Student: The starting design is a 65-residue minibinder: SRQRLIKVGKIAANFLDEEDASELRAIVDHLESMAPDQPLNEEDEALYKRMVELFKKVFPLPGVR
Its target is an archaeal PIN domain-containing protein: MREAVVDASVVVKWFVEEEGSDKALKVRDMYVEGEVELVAPELLVYEVLNALYYKRLFSEEEMAQVLEALEAYSFKLYPLKGEYARKALEISYRCDVTVYDASYVALAVLRDTYVYTADEKLARRLGEPYSGRVKLISSL

Modelled complex:
Amino acid sequence: MREAVVDASVVVKWFVEEEGSDKALKVRDMYVEGEVELVAPELLVYEVLNALYYKRLFSEEEMAQVLEALEAYSFKLYPLKGEYARKALEISYRCDVTVYDASYVALAVLRDTYVYTADEKLARRLGEPYSGRVKLISSL
Amino acid sequence: SRQRLIKVGKIAANFLDEEDASELRAIVDHLESMAPDQPLNEEDEALYKRMVELFKKVFPLPGVR
């Protein structure tokens, strides 16, 4: 089964209807149908919860439901350590990007795959050779 | 992937209207009662396909632009 990295910009759109949600849901559907295995940094959970929190659309109880759904999806989540952390740090310094951005890209590099993202600017922030690891959901 | 969808289906039902939620829960309960690696017969395959269809109806909440 093919792997792909997913970032928070995509996963957030599974819970809130906004620009690009139709494309983000295609990624969700590929995952639940078994066409792709989704992986991410452990950071993903923090970013999704925080993004949804600041949208001010969810009660605490509804956010608990979102958390349960994230856990039930059972993404393979990777802690930032060892070879993975080393690669993320390299990318961050080489491309002048946050360690947060770099953590998604580093995982894609090490697993020889792509990051699905709704962040149109991510590839530009990275530049070569890492911009090729970005797959915009808008192109789906 | 069957076991993943069963797990998510339990939560996803909370995001559907009552009729669809009831149907999804019934399918989830049935498929969960089976052994994880048990092959699906034709009727079970149809139920699994229906579960996928119901899951795809889970819409995100209206957002702010």
How does the binder sit?

Tutor: Every structure and binding outcome here is computed, with nothing measured at the bench. In binder helix 1, Arg4 hydrogen-bonds to target Tyr31, while Leu5, Val8 and Ile11 lie against target Val32, Ala72/Tyr73 and Glu68/Ala69, respectively. In helix 3, Phe55 covers target Arg28, Val32 and Tyr73, and Lys56 forms a salt bridge with target Glu33. The binder's C-terminal loop runs along target Phe15, Val16 and Glu17. This is our first baseline, the best design so far, on which each variant is built.

Student: What does V8W+I11H+F55D do?

Tutor: It is predicted to be damaging. No reliable pose emerges, so contacts cannot explain why. Three hydrophobic interface residues become bulkier, more polar or charged, and any of those edits could be responsible.

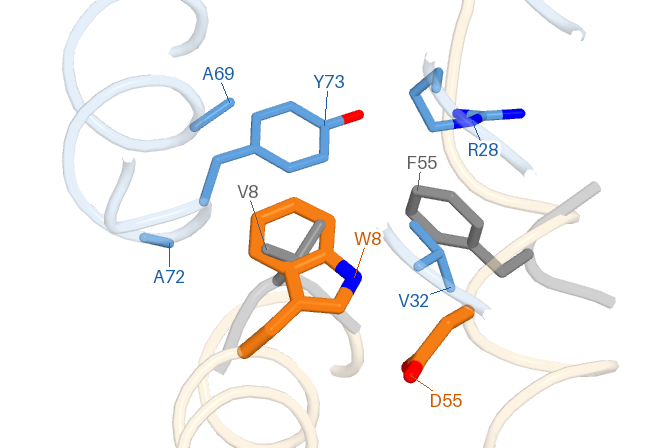
V8W and F55D near target Arg28, Val32 and Tyr73, with old side chains gray, new ones orange and target residues blue. Here and below, any dashes link polar atoms that lie close in one sampled model; the discussion ignores those that don't recur across predictions.

Student: And I11W alone?

Tutor: It is predicted to be tolerated, with essentially no change, so the baseline stays. Tryptophan still rests on target Glu68 and Ala69 and adds hydrogen bonds to Gln65, while binder Leu61 loses a backbone hydrogen bond with target Glu17.

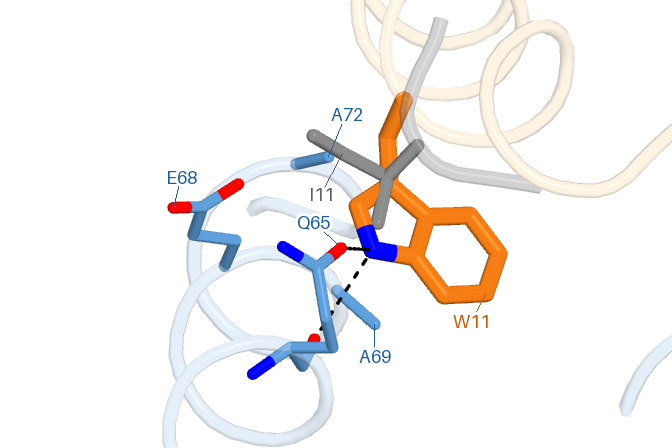
I11W beside target Gln65, Glu68 and Ala69.

Student: What about I11G+V52R+P60F?

Tutor: The predicted effect is negative, and the binder cannot be placed with confidence. Glycine removes a packing side chain and may loosen helix 1, but its effect cannot be separated from the helix 3 and loop edits.

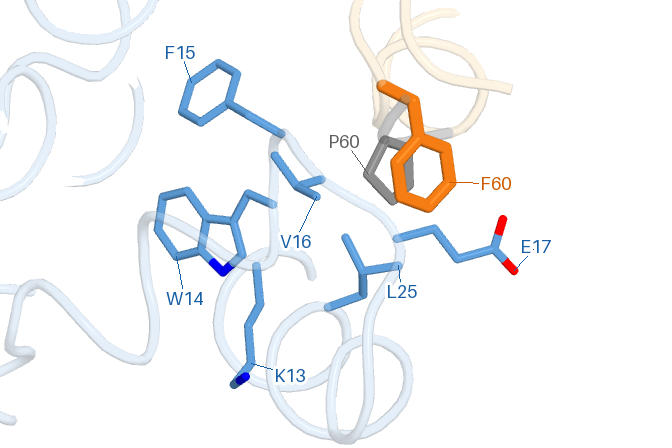
P60F near target Trp14, Phe15, Val16 and Glu17.

Student: How does L5N+I11W+F55I fare?

Tutor: It is expected to be a much stronger binder and becomes the baseline. Binder Asn5 replaces leucine's packing with a hydrogen bond to the backbone of target Val32. Trp11 spreads its ring over target Phe15, Glu68 and Ala69 and bonds to the Gln65 backbone. Ile55, smaller than phenylalanine, only grazes target Arg28 and Val32. Since I11W alone is neutral, the gain presumably needs at least one of the other edits, perhaps working with the tryptophan.

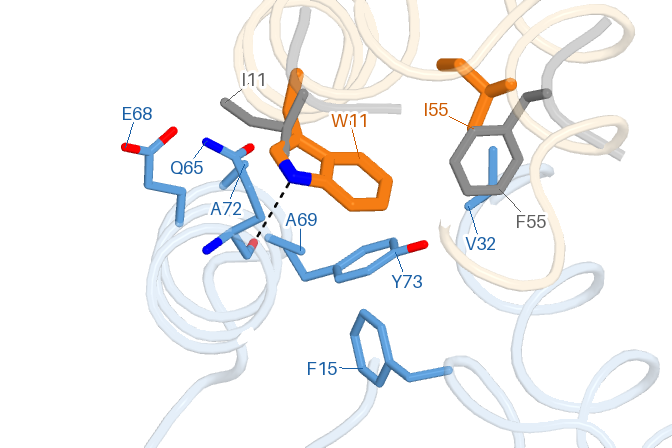
I11W and F55I among target Phe15, Val32, Gln65, Glu68 and Ala69.

Student: From there, what does I55D+P60V+V64I do?

Tutor: It is predicted to destabilize the complex greatly. Binder Val60 packs against target Phe15 and Val16, but position 64 loses its hold on target Val16 and Phe58, and binder Phe59 leaves target Trp14 and Val16. A loosened loop could be the cause, as could Asp55 bringing a charge near the target's hydrophobic Val32.

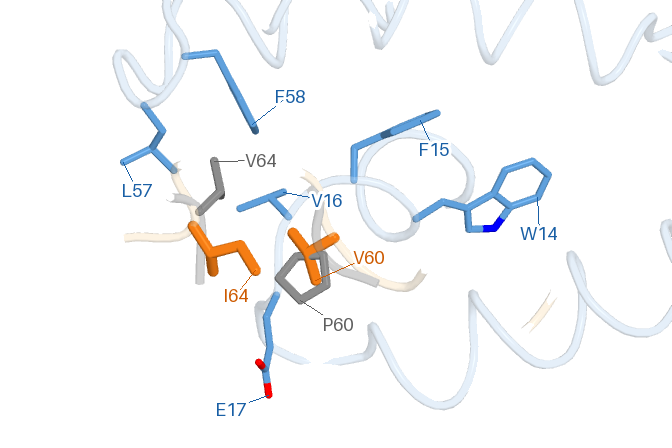
P60V and V64I near target Phe15, Val16 and Phe58.

Student: What about F15Y, in binder helix 1?

Tutor: That variant is expected to be a weaker binder. The ring still lies against target Gln65 and now hydrogen-bonds to it, so the contacts do not explain the loss. Possibly the bond fails to repay the cost of taking the hydroxyl out of water.

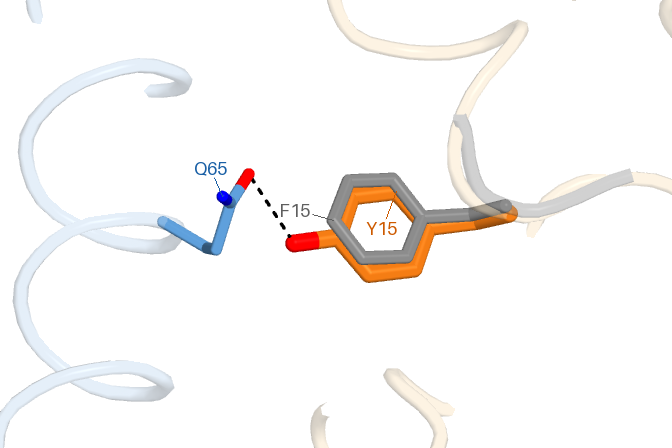
F15Y beside target Gln65.

Student: And V64K, in the loop?

Tutor: It is predicted to be advantageous and joins the baseline. Lysine keeps valine's contacts with target Val16 and Phe58, and adds packing against Leu57, hydrogen bonds to the Glu17 and Leu57 backbones, and a salt bridge with Glu62. Binder Leu61 also regains a backbone bond with target Phe15. A long hydrocarbon stem with a positive tip seems well suited to this hydrophobic patch edged by an acid.

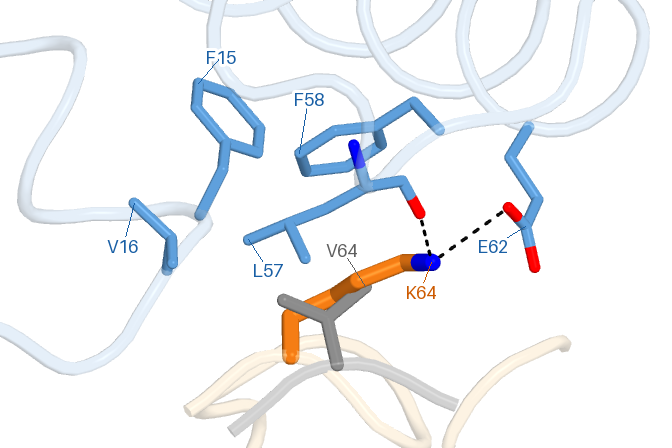
V64K among target Val16, Leu57, Phe58 and Glu62.

Student: What happens with F15L+I55T+L61K?

Tutor: It is predicted to destabilize the complex. Binder Lys61 gains a salt bridge with target Glu62, but binder Leu15 loses target Gln65, and binder Phe59 comes away from target Trp14, Val16 and Ser21. The lost aromatic packing may outweigh the new contacts.

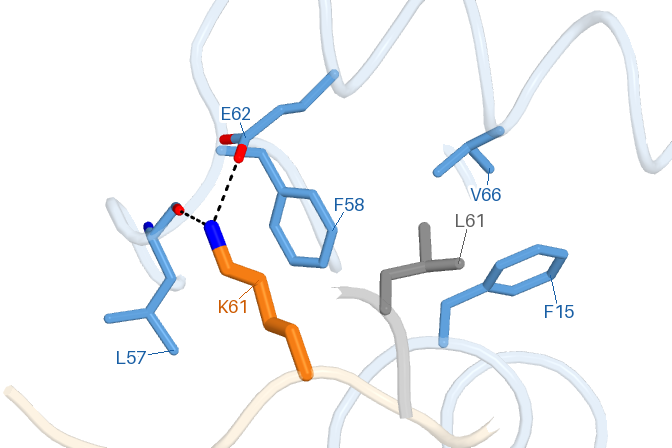
L61K near target Phe15, Leu57, Phe58 and Glu62.

Student: How about W11Y+V52L+K64R?

Tutor: The predicted effect is strongly negative. Binder Leu52 and Arg64 keep their predecessors' contacts, whereas Tyr11 makes no lasting contact where tryptophan reaches target Phe15, Gln65, Glu68 and Ala69. That points to the smaller ring, though this variant does not isolate it.

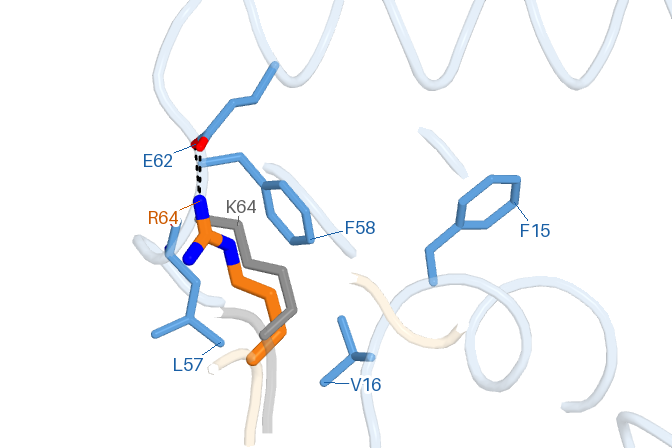
K64R among target Val16, Leu57, Phe58 and Glu62.

Student: What does V8P do?

Tutor: It is predicted to be very damaging. Proline still touches target Ala72 and Tyr73, but binder Arg4, a turn away, loses its hydrogen bonds and packing with target Tyr31. Proline lacks the amide hydrogen that a helix uses, so it probably distorts this stretch of helix 1.

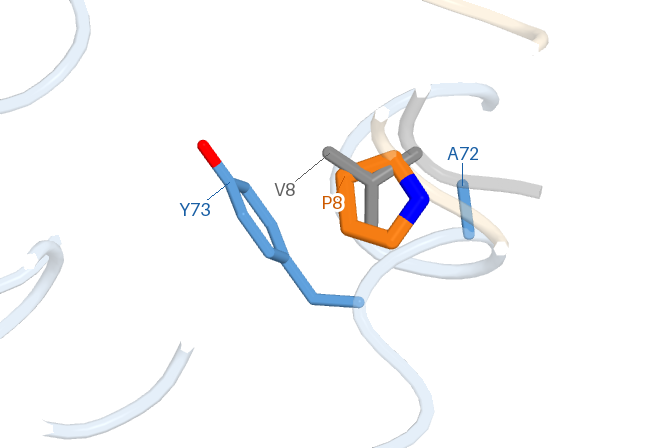
V8P beside target Ala72 and Tyr73.

Student: And I55W, in helix 3?

Tutor: This is expected to be a far weaker binder. Tryptophan presses on target Arg28 and Val32 where isoleucine only brushes them, yet binder Trp11 loses target Phe15 and binder Val52 loses target Val32. The extra bulk may shift how both helices sit.

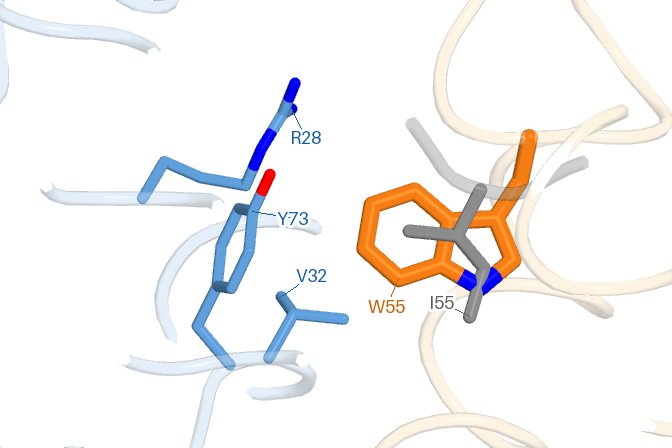
I55W near target Arg28, Val32 and Tyr73.

Student: What about R4L+K64M+R65T?

Tutor: It is predicted to destabilize the complex severely. Binder Leu4 touches target Tyr31 without arginine's hydrogen bonds. Met64 finds more hydrophobic partners but gives up the salt bridge with target Glu62 and the bond to the Leu57 backbone. Position 65 stays peripheral. Packing apparently does not make up for the missing polar contacts.

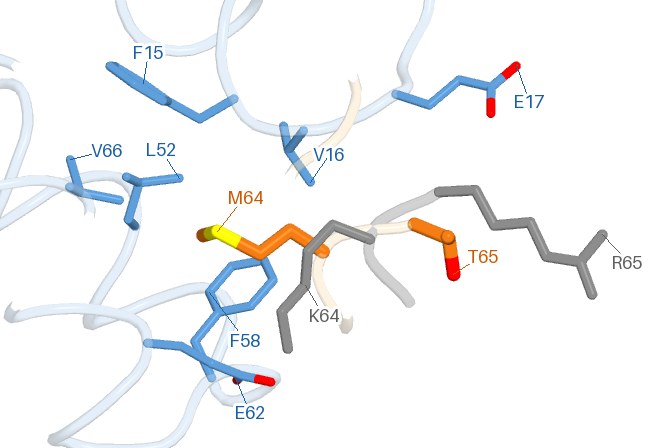
K64M and R65T near target Val16, Glu17, Phe58 and Glu62.

Student: How does S33A+P60N+K64Q fare?

Tutor: The predicted effect is very negative. Binder position 33, in helix 2, has no stable target contact before or after. Asn60 adds hydrogen bonds to the target backbone, but Gln64 retains only target Phe58. Losing lysine's network is a plausible cause, as is losing proline's rigidity.

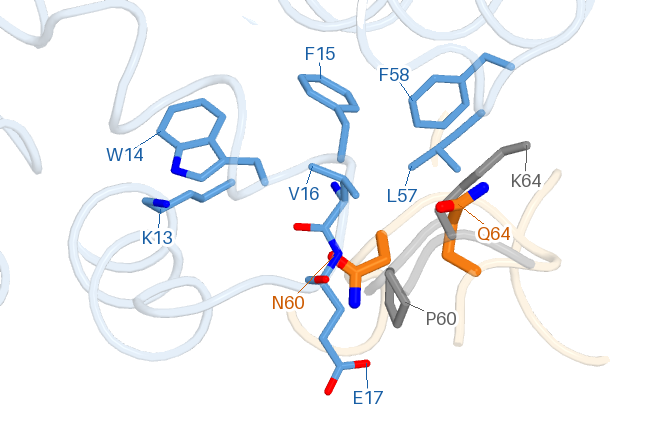
K64Q and P60N near target Trp14, Glu17 and Phe58.

Student: What does K56Q do?

Tutor: It is predicted to be damaging. This helix 3 residue keeps its backbone bond to target Arg28 and its contact with Asp29, but it leaves Val32, and the salt bridge with Glu33 becomes a hydrogen bond. With two target acids nearby, a positive charge probably fits better than a neutral amide.

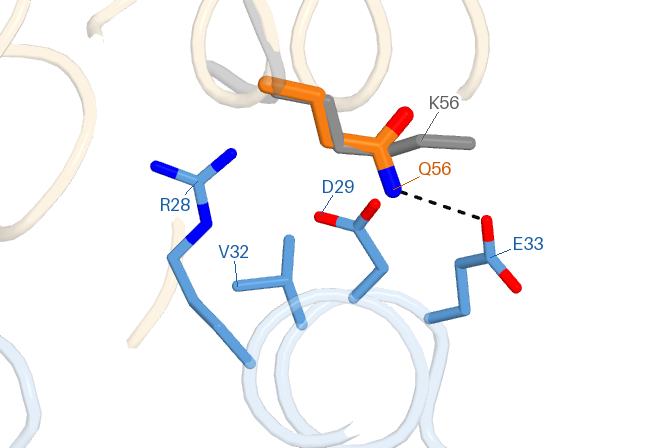
K56Q beside target Arg28, Asp29, Val32 and Glu33.

Student: And R4W+K56A+V58Q?

Tutor: It is expected to be a much weaker binder. Its pose is too uncertain for new contacts to be read. The edits remove the binder side chains that bond to target Tyr31 and Glu33, which may leave both helices poorly anchored.

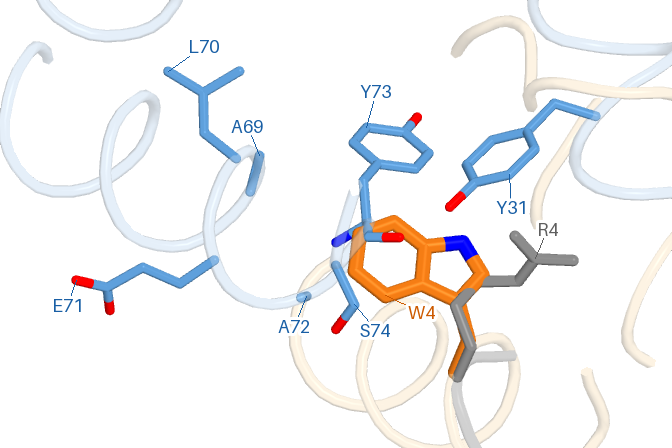
R4W, laid onto the baseline's pose, near target Tyr31, Ala72 and Tyr73.

Student: What about R65K?

Tutor: The predicted effect is neutral, and the baseline keeps arginine. The binder's terminal residue skims target Val16 and Glu17 as arginine, and only Glu17 as lysine. An edit that preserves charge at so loose a contact presumably has little to disturb.

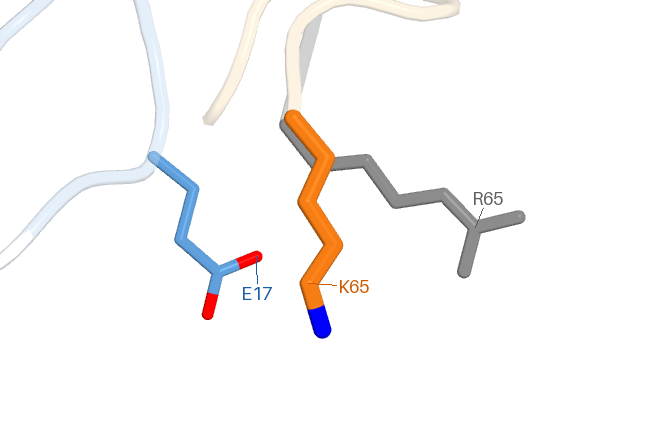
R65K beside target Glu17.

Student: What happens with R4V+N5V+K7Y?

Tutor: It is predicted to be highly damaging. Binder Tyr7 rests on target Ala72 as lysine does, but the valines lose the hydrogen bonds to target Tyr31 and Val32. Valine has no side-chain donor and is a poor helix former, and either property could matter.

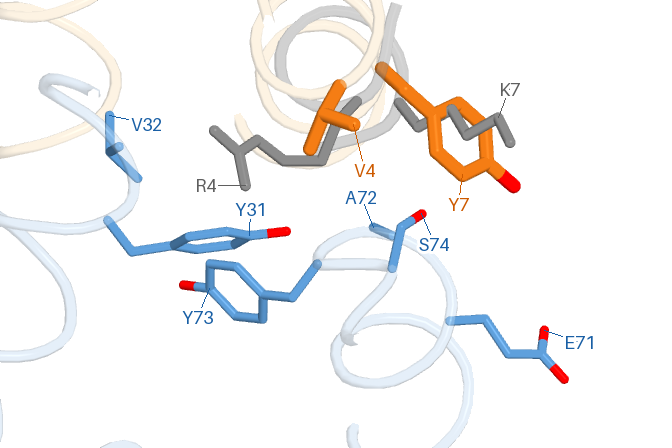
R4V and K7Y near target Tyr31, Ala72 and Ser74.

Student: How about R4I+K56T+P60M?

Tutor: It is predicted to destabilize the complex sharply. Binder Ile4 keeps packing against target Tyr31 but loses the hydrogen bonds, and Thr56 loses the salt bridge with target Glu33. Met60 shifts toward target Phe58 and Val66, while binder Leu61 loses its backbone bond with target Phe15. All three edits may contribute.

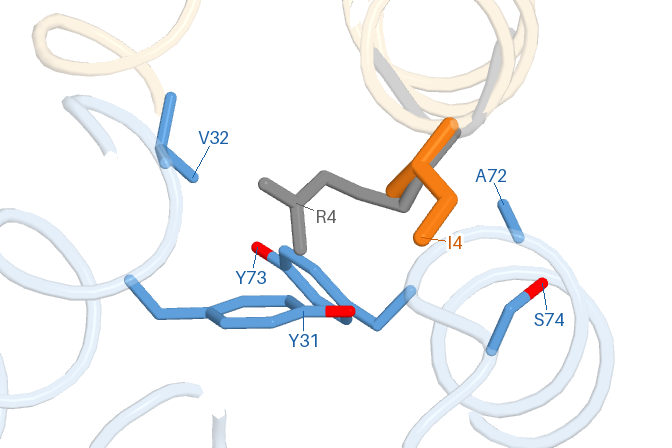
R4I near target Tyr31, Tyr73 and Ser74.

Student: And R4F+F59D+R65K?

Tutor: The predicted effect is strongly negative, with no dependable pose to inspect. R65K is neutral alone, so suspicion falls on the others. Phenylalanine cannot supply binder Arg4's hydrogen bonds, and aspartate replaces a loop ring that lies across target Trp14, Val16, Glu17, Ser21 and Leu25.

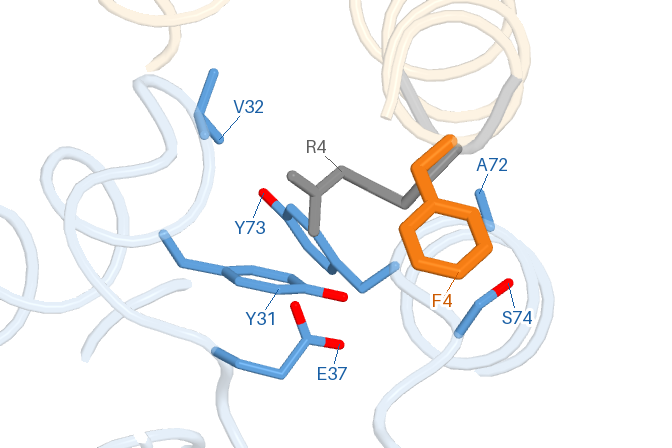
R4F near target Tyr31, Glu37 and Tyr73.

Student: Which design is best overall?

Tutor: The baseline carrying L5N+I11W+F55I+V64K, which has a confidently modelled interface and is expected to be a far stronger binder than the start. Its sequence is: SRQRNIKVGKWAANFLDEEDASELRAIVDHLESMAPDQPLNEEDEALYKRMVELIKKVFPLPGKR

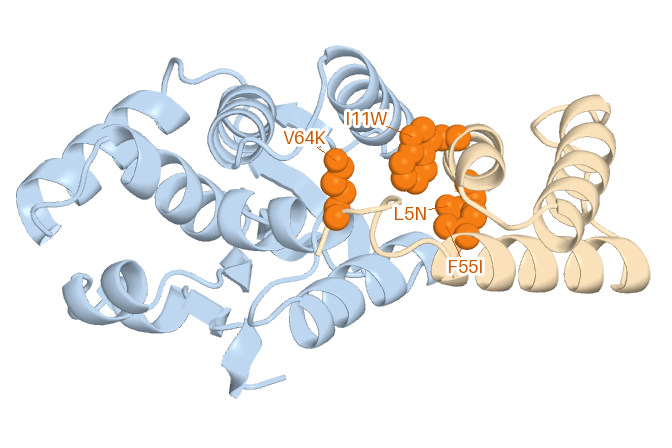
The final complex, with the target pale blue, the binder pale orange and side chains that differ from the start as orange spheres.

Student: So what does this target want from a binder?

Tutor: The predictions favor hydrophobic packing held in place by well-positioned polar groups. On binder helix 1, that means Arg4 and Asn5 hydrogen-bonding to target Tyr31 and Val32, a compact Val8 against target Ala72 and Tyr73, a broad Trp11 ring over target Phe15, Glu68 and Ala69, and phenylalanine at 15 beside target Gln65. On helix 3, they favor a modest hydrophobic residue at 55 and a positive Lys56 facing target Glu33. In the loop, they favor aromatic Phe59 against target Trp14 and Val16, Pro60 beside it, backbone pairing with target Phe15 and Glu17, and Lys64 reaching across target Phe58 to Glu62. Single edits support both lysines, while the preferences at binder positions 4, 5, 11, 59 and 60 are inferred from combined edits.

The predictions argue against proline at 8, tyrosine at 15, tryptophan at 55, and trading the charged anchors at 4, 56 and 64 for neutral side chains. An added contact can also come with losses elsewhere, so each edit is best judged across the whole interface.